The target was a regulatory protein from Nocardiopsaceae, or possibly one domain of it. Its site combined largely hydrophobic strands with loops bearing polar, charged and aliphatic side chains.

Target sequence: MRSIPVDTSQMVFIAAGSPRPKVKDRQTGEIKYNADGSPMWQLKVLAQVEDNDAETLLVSFPATNAITARLGTPLTVQGLTAIPWETNGRHGVAFSASSIAPLDLRRAAE

Starting antibody Fv: VH: QVQLVQSGAEVKKPGASVKVSCKGSGYTFTDAYIHWVRQAPGQRLEWIGEIRPYNGKTKYNQKFKGRVTLTVDISASTAYMELSSLRSEDTAVYYCARNARNLPPGSFDIWGQGTLVTVSS VL: DVVMTQSPLSLPVTPGEPASISCRSSQSFDELLALMGLNWYLQKPGQSPQLLIYGVFSLFSGVPDRFSGSGSGTDFTLKISRVEAEDVGVYYCMQALQIPYTFGQGTKVEIK

Computed backbone of the complex, before any changes:
């Protein structure tokens, strides 16, 4: 596996948009599914590590239902991985997570 | 339940030092960052610095660098701010405040009650 | 340092009426970046400051929904749709986007 676990313990995540279904084929609109059968989603996320400038990531994740996130929603991101790729002389990094959820503010106040 | 409790008021002479304590309770002390903010009489709030209990790293407002030292005692769940070479313009209420690790920077969700430091001759 | 400038500095209000507080930064912040550190605080008389709004728009837990935040670039606004007696105090905008973090001068809201 060419996935690199990301240590998120000192990171802050904020939704930079709304989740959209991840498509398998742009022409047909067919939805991509996780191995457990749940639909895959993509969410633009503003991420900050300690004192660094915040960066926008496009994160793929499985969820049975759309999560309730909109611009500015703080997020819990679990199992974040960076997936380097190279195709036809182009390269980049894809991001995936095992889950994304709105941060539970009741627990944060404790 | 979650709270920050600060040490009591202090009266100091110019040139002395003061050390203010801030004890956290009701949460895991290393799960958040501690900030220090002061407010001189009739003035705006002024950020002093941040300490991260889990690793002891600090950030300082350059205005105070060289005179302020932030420390923690994890076993006592207590943060400290020491300000040296005191002058009359350092008279202020000094607050500690918590920034929970998962909230954006500057989201100080819990504040101490404040500590009045008076510097007079 | 980023200078945060509030207006008005004094805001007498009648209970039940709206209030609006302006905050201008000396530096423009990208729309998404401001979500990381453009915040509002209330300091009630004799109390420590309390967080009202973080990231321009987001109400902190327990804050009534009569409070709202908006803005982008250099101009940010806090609104109270219907002022109540417990809303009196000094309101501060604050940026935590660049070190040092900086606060506005404060806006004193009081019942007339």
């Amino acid at each position: 596996m060419r996935s690199i676990p990301v240590d998120t313990s000192q990171m802050v995540f904020i939704a930079a948009g709304s989740p959209r279904p991840k498509v398998k084929d742009r022409q047909t609109g067919e939805i991509k599914y996780n191995a457990d059968g749940s639909p895959m989603w993509q969410l633009k996320v503003l991420a900050q590590v300690e004192d660094n400038d915040a960066e926008t990531l496009l994160v793929s994740f499985p969820a049975t239902n759309a999560i309730t996130a909109r611009l500015g929603t703080p997020l819990t991101v679990q199992g974040l991985t960076a997936i380097p790729w190279e195709t036809n002389g182009r390269h980049g990094v894809a991001f995936s997570a095992s889950s994304i959820a709105p941060l539970d503010l009741r627990r944060a106040a404790e | 339940q979650v709270q920050l409790v600060q040490s009591g008021a202090e009266v100091k002479k110019p040139g002395a030092s003061v050390k203010v304590s801030c004890k956290g309770s009701g949460y895991t002390f290393t799960d958040a960052y501690i900030h220090w903010v002061r407010q001189a009489p009739g003035q705006r709030l002024e950020w002093i610095g941040e300490i991260r209990p889990y690793n002891g790293k600090t950030k300082y407002n350059q205005k105070f660098k060289g005179r302020v030292t932030l420390t923690v005692d994890i076993s006592a769940s207590t943060a400290y701010m020491e300000l040296s070479s005191l002058r009359s313009e350092d008279t202020a209420v000094y607050y500690c405040a918590r920034n929970a690790r998962n909230l954006p920077p500057g989201s100080f969700d819990i504040w101490g009650q404040g500590t009045l430091v008076t510097v007079s001759s | 340092d980023v200078v945060m400038t509030q207006s008005p500095l004094s805001l007498p209000v009648t209970p039940g009426e709206p209030a609006s507080i302006s905050c201008r930064s000396s530096q423009s912040f990208d729309e998404l970046l401001a979500l990381m550190g453009l915040n509002w605080y209330l300091q009630k008389p004799g109390q420590s400051p309390q967080l009202l709004i973080y990231g321009v728009f987001s109400l902190f837990s327990g804050v009534p929904d009569r409070f709202s935040g908006s803005g982008s670039g250099t101009d940010f606004t806090l609104k109270i749709s219907r002022v109540e007696a417990e809303d009196v105090g000094v309101y501060y905008c604050m940026q935590a986007l660049q070190i040092p973090y900086t606060f506005g001068q404060g806006t004193k809201v009081e019942i007339k």

All structures and binding effects described here were computed, and none was measured. Numbering is sequential along each chain. Binder residues are marked VH or VL, and unmarked residues belong to the target.

At the start, VH Arg52, VH Lys57 and VH Lys59 formed salt bridges with the acidic pair Glu50 and Asp51, while VH Tyr33 and VH Tyr54 hydrogen-bonded to Gln10. VH Pro104 and VL Met36 covered Val12 and Ile14, VL Leu35 met Leu71, and VH Leu103 lay against Leu105. This design was the first running best.

In trial 1, introducing VH R52N/K59H gave far looser predicted binding. In CDR-H2, VH Arg52 had paired with Glu50 and Asp51, and VH Lys59 with Asp51. The variant could not be placed reliably on the target. Its shorter, largely neutral side chains probably failed to complement the acidic loop, although the two changes were not separated.

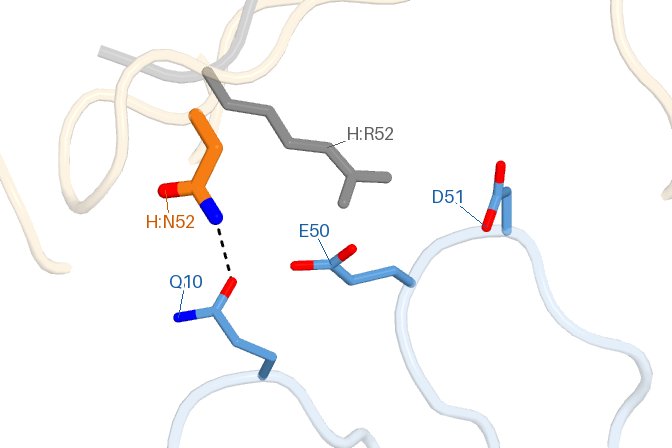
VH R52N near Gln10, Glu50 and Asp51, with the old side chain gray, the new one orange and target residues blue. In every panel, a dashed line is a polar contact in that particular model; the text counts only contacts that most of the models share.

In trial 2, VL F57Y made for an essentially unchanged binder in the prediction. The CDR-L2 phenylalanine had lacked a stable partner, and the tyrosine only grazed Leu71, suggesting that its hydroxyl found little use. VL Leu35 gained contact with Gly72, but the starting design was retained.

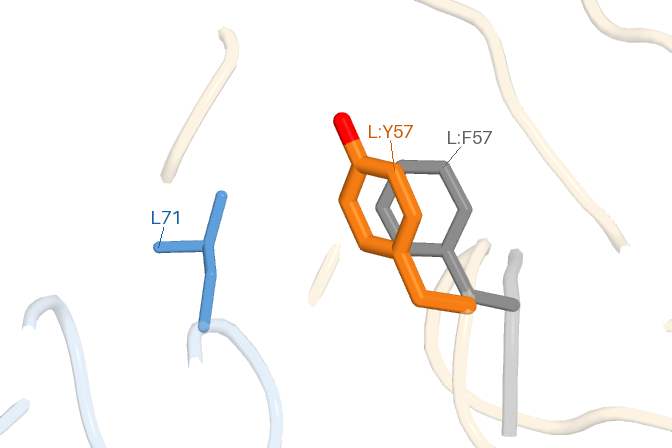
VL F57Y beside Leu71.

Trial 3 compared VH A100E/VL S58L with the running best, and predicted binding was far better. VL Ser58 had only brushed Gly72, whereas the larger, nonpolar leucine rested against Arg70 and Gly72. VH position 100 had no lasting contact before or after. Elsewhere, VH Asn102 gained hydrogen bonds to the Ser9 and Met11 backbone, VH Pro104 reached Pro74, and VH Arg52 lost its bridge to Asp51. The leucine's packing was a plausible cause, but an indirect effect of the glutamate on CDR-H3 could not be excluded. Both changes were carried forward.

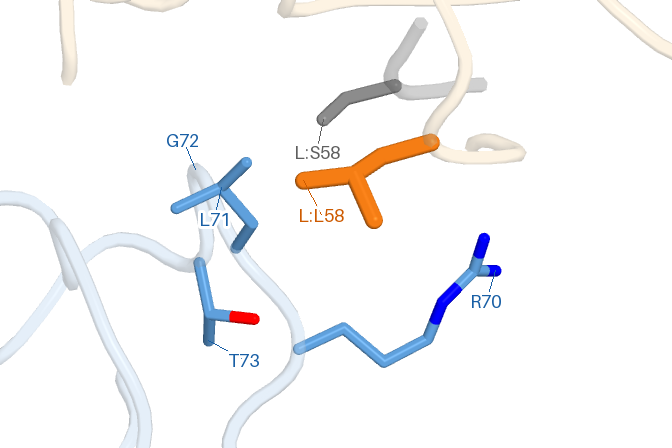
VL S58L with Arg70, Leu71, Gly72 and Thr73.

In trial 4, the VH K57N/VL M36R variant was predicted to bind far more weakly overall. VH Lys57 had paired with Glu50, and VL Met36 had nestled among Val12, Ile14 and Leu46. No dependable arrangement emerged for the variant, which was dropped. Removing a salt bridge, pushing a charge into a hydrophobic patch, or both could have been responsible.

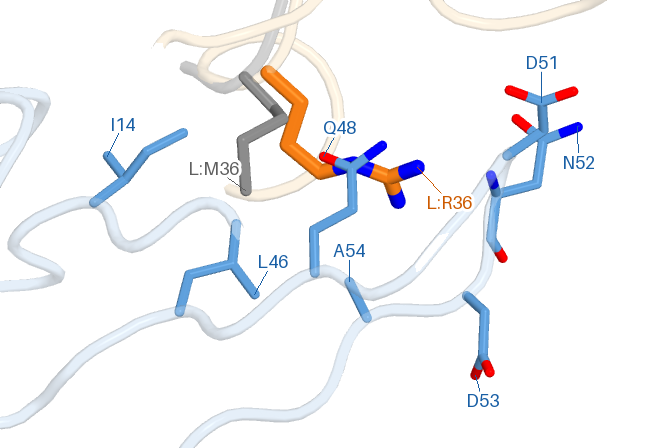
VL M36R amid target residues including Ile14, Leu46, Gln48 and Ala54.

With VH N102G in trial 5, the modelled interaction was largely undisturbed. The CDR-H3 asparagine had hydrogen-bonded to the backbone of Thr8, Ser9 and Met11, while glycine merely skimmed Met11, Val12 and the target's Leu103. Those bonds apparently gave little net benefit, perhaps because water could replace them. The asparagine stayed.

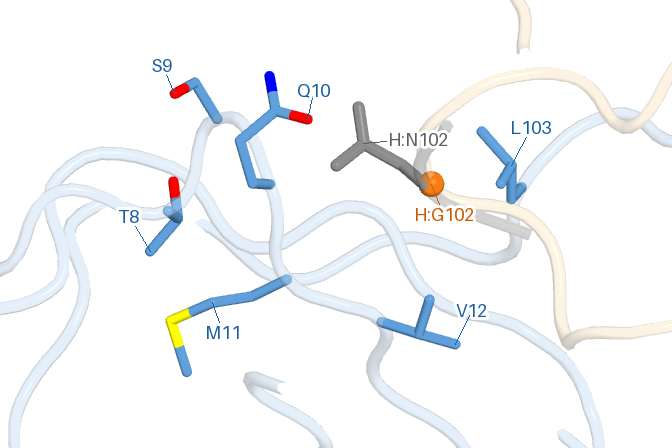
VH N102G beside the target's Thr8 to Val12 and Leu103.

In the VH N102H/VL L35F variant of trial 6, predicted binding was roughly preserved. Histidine leaned on Ser9 and kept a bond to the Met11 backbone, and phenylalanine covered Leu71 and Gly72 as leucine had. VH Tyr54 also switched its hydrogen bond from Gln10 to Glu50. The pair seemed to be accommodated without advantage and was not kept.

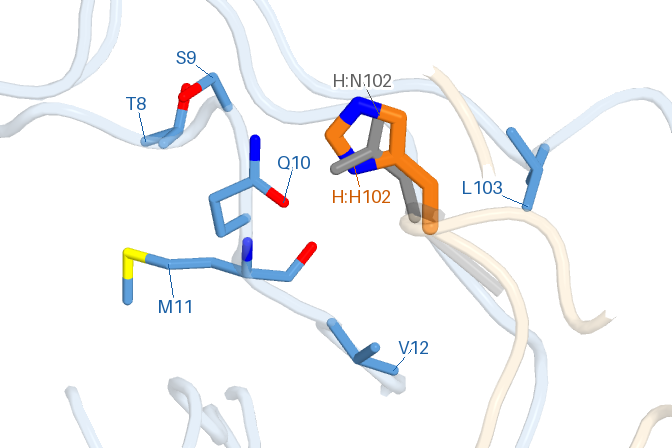
VH N102H beside the target's Thr8 to Val12 and Leu103.

When VH N102L was introduced in trial 7, computed binding held about steady. The leucine side chain could not reproduce the asparagine's hydrogen bonds and made only glancing contact with the same stretch. This again suggested a permissive position, and the running best stood.

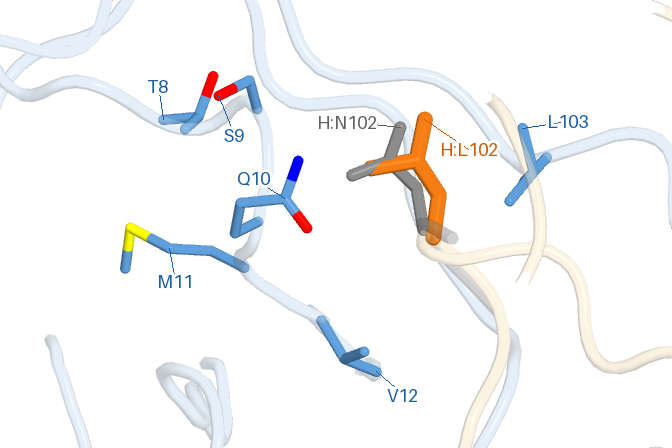
VH N102L with the target's Thr8 to Val12 and Leu103.

In trial 8, VL L58M made for a binder of about the same predicted strength. Methionine kept the leucine's contact with Gly72 but not that with Arg70, and VL Leu35 drew away from Gly72. Either nonpolar side chain appeared adequate over this glycine, and leucine was retained.

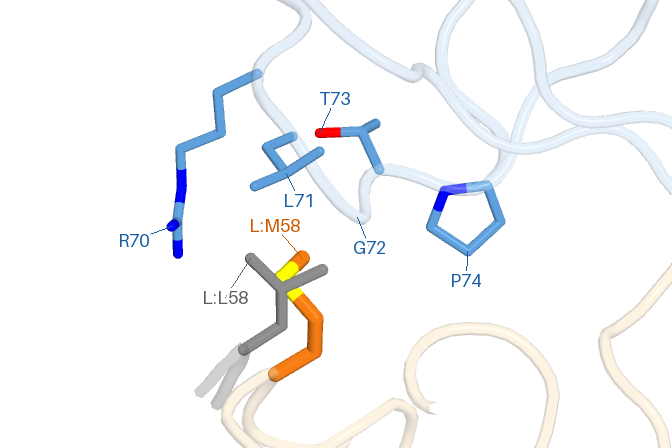
VL L58M along the stretch from Arg70 to Pro74.

Trial 9 set VL F57Y against the running best, and predicted binding was better. Unlike in trial 2, the phenylalanine already lay against Arg70 and Leu71. Tyrosine kept the Arg70 contact and formed a hydrogen bond to the Leu71 backbone. The changes from trial 3 may have positioned the ring where a hydroxyl became useful. This variant became the running best.

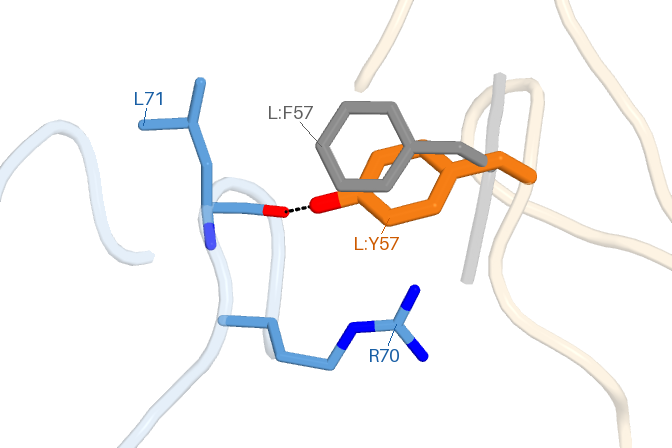
VL F57Y with Arg70 and Leu71.

All told, the VH Y54K/P104N variant of trial 10 was expected to bind more weakly. VH Tyr54 had rested on Gln10, but lysine found no regular partner. VH Pro104 had fitted against Val12 and Pro74, which the polar asparagine scarcely reached. Lost packing at either position, or a less rigid CDR-H3, might have outweighed a new bond from VH Arg52 to Gln10. Neither change was kept.

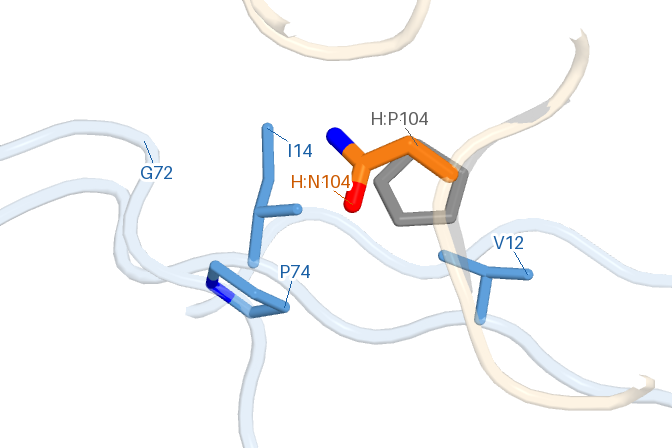
VH P104N among Val12, Ile14, Gly72 and Pro74.

Owing to VH R52T/VL L32G in trial 11, the modelled interaction was severely undermined. VH Arg52 had lain against Glu50, and VL Leu32 of CDR-L1 against Ala16 and Leu46. The variant's placement was too uncertain to assign new contacts. It presumably suffered from losing charge near the acidic loop, nonpolar bulk near Leu46, or both, and it was set aside.

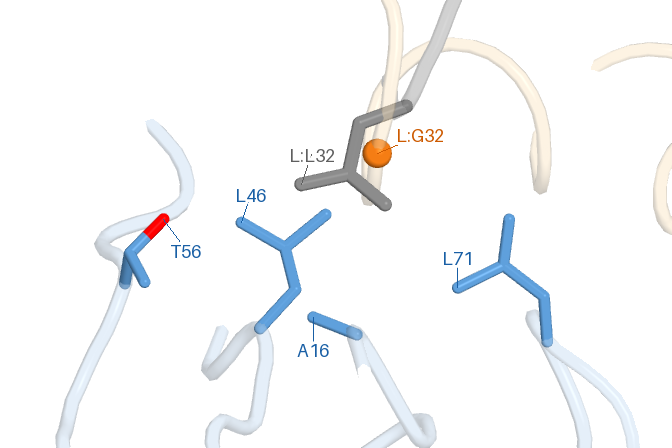
VL L32G, overlaid on the earlier design's pose, with Ala16, Leu46, Thr56 and Leu71.

In the VH N102G variant of trial 12, now alongside VL Tyr57, the predicted interaction was essentially preserved. Bonds to the Thr8, Ser9 and Met11 backbone again gave way to faint contacts, and VH Arg52 gained a hydrogen bond to Gln10. The position still seemed tolerant, and the change was not adopted.

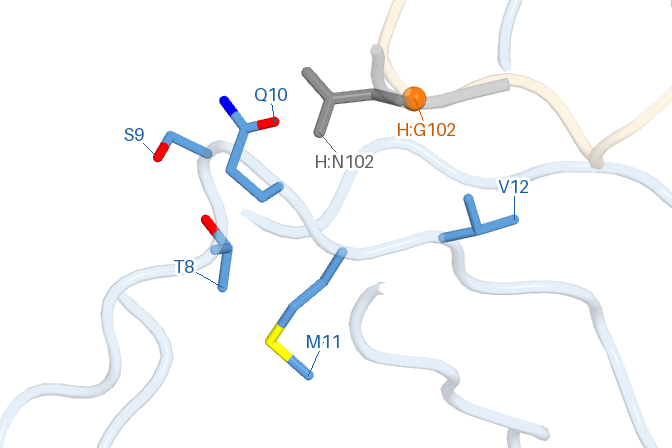
VH N102G along the stretch from Thr8 to Val12.

Introducing VL Y57R in trial 13 led to looser predicted binding. The new arginine touched Leu71 but lacked the tyrosine's bond to its backbone, and it brought a positive charge close to Arg70. Repulsion and the missing bond probably both contributed. Tyrosine remained in place.

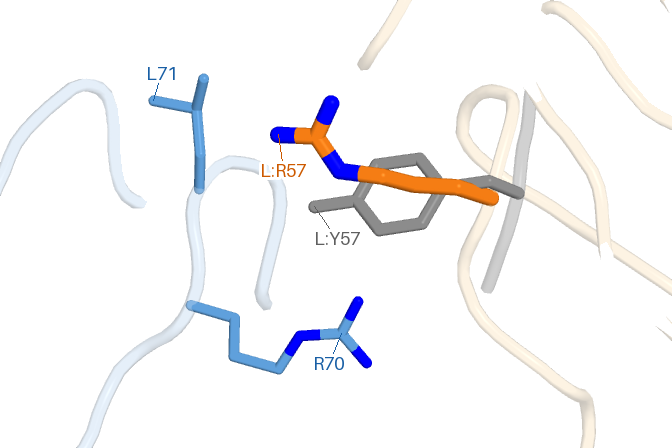
VL Y57R with Arg70 and Leu71.

In trial 14, VH R101K/L103V made for a better predicted binder. VH Arg101 had hydrogen-bonded to the Ser9 backbone, whereas lysine only brushed Ser9 and Gln10. VH Leu103 had contacted the target's Pro74, Leu103 and Leu105, and the smaller valine kept only Leu105. These reduced contacts did not explain the gain, and neither change was tested alone. Both were carried forward.

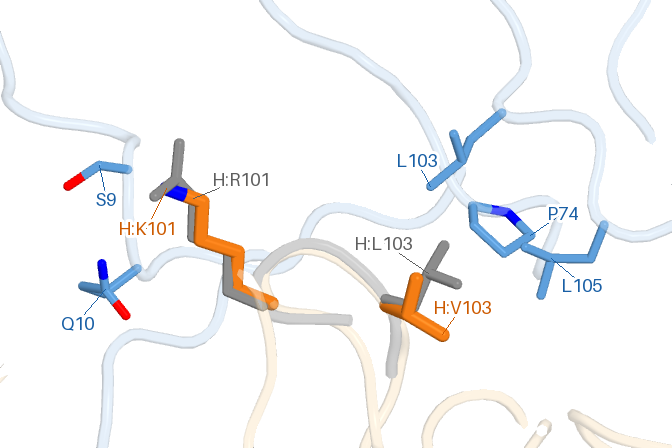
VH R101K/L103V with the target's Ser9, Gln10, Pro74, Leu103 and Leu105.

Trial 15 compared VL L35W with the running best, and computed binding was worse. Tryptophan met Leu71 and Gly72 just as leucine had, so the contacts offered no clear cause. Since phenylalanine had been tolerated within the pair in trial 6, the larger indole may have exceeded the available room. Leucine was kept.

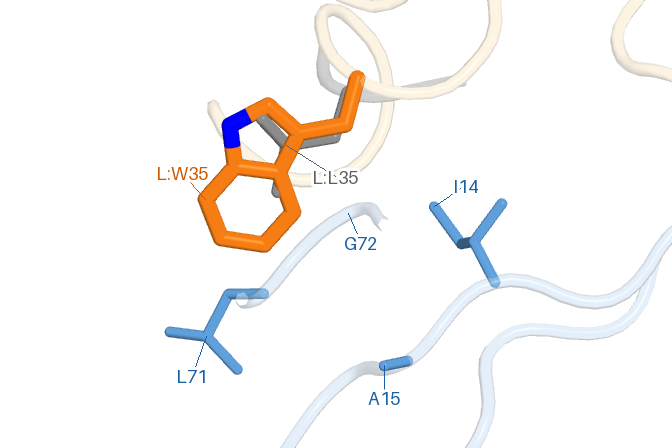
VL L35W among Ile14, Ala15, Leu71 and Gly72.

In trial 16, the VL L59E variant was predicted, on balance, to bind much as the running best did. The leucine had made no persistent contact, while glutamate formed a salt bridge with Arg70. The cost of stripping water from the charges may have cancelled their attraction. The change was not carried forward.

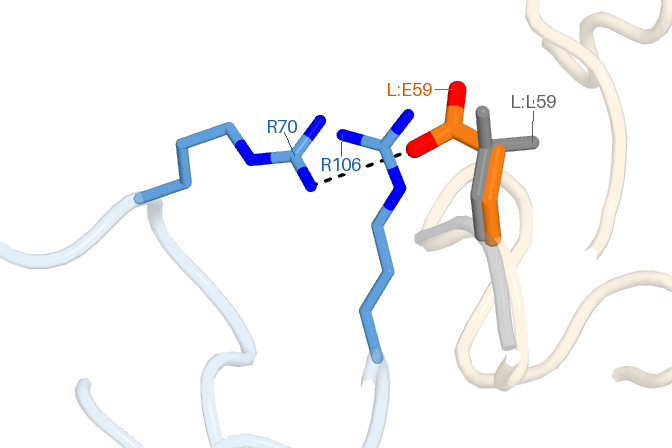
VL L59E with Arg70 and Arg106.

The best design overall was that of trial 14, which combined VH A100E/R101K/L103V with VL F57Y/S58L. It was predicted to bind far better than the start, and its interface was modelled with confidence.

Final sequence: VH: QVQLVQSGAEVKKPGASVKVSCKGSGYTFTDAYIHWVRQAPGQRLEWIGEIRPYNGKTKYNQKFKGRVTLTVDISASTAYMELSSLRSEDTAVYYCARNEKNVPPGSFDIWGQGTLVTVSS VL: DVVMTQSPLSLPVTPGEPASISCRSSQSFDELLALMGLNWYLQKPGQSPQLLIYGVYLLFSGVPDRFSGSGSGTDFTLKISRVEAEDVGVYYCMQALQIPYTFGQGTKVEIK

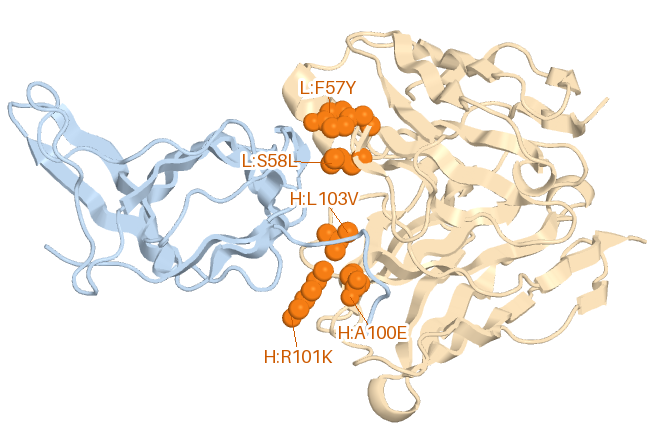
The final complex, with the target pale blue, the binder pale orange and side chains that differ from the start as orange spheres.

The predictions favored a binder that covered the target's hydrophobic surface with moderately sized nonpolar side chains: VL Met36 on Val12, Ile14 and Leu46, VH Pro104 on Val12 and Pro74, VL Leu32 and VL Leu35 around Leu71, and VH Val103 on Leu105. Along Arg70 to Gly72, they favored leucine or methionine at VL 58 and a tyrosine at VL 57 placed to reach the Leu71 backbone. On the polar side, the best design kept VH Lys57 and VH Lys59 opposite Glu50 and Asp51, retained VH Arg52, and held Gln10 with VH Tyr33 and VH Tyr54. VH 102 accepted varied side chains, and an added salt bridge from VL 59 brought no evident benefit.

The predictions disfavored arginine at VL 57 and tryptophan at VL 35. On the evidence of paired changes only, they also argued against removing positive charge from CDR-H2, placing a charge at VL 36, truncating VL Leu32, and exchanging the rings of VH Tyr54 and VH Pro104 for flexible polar side chains.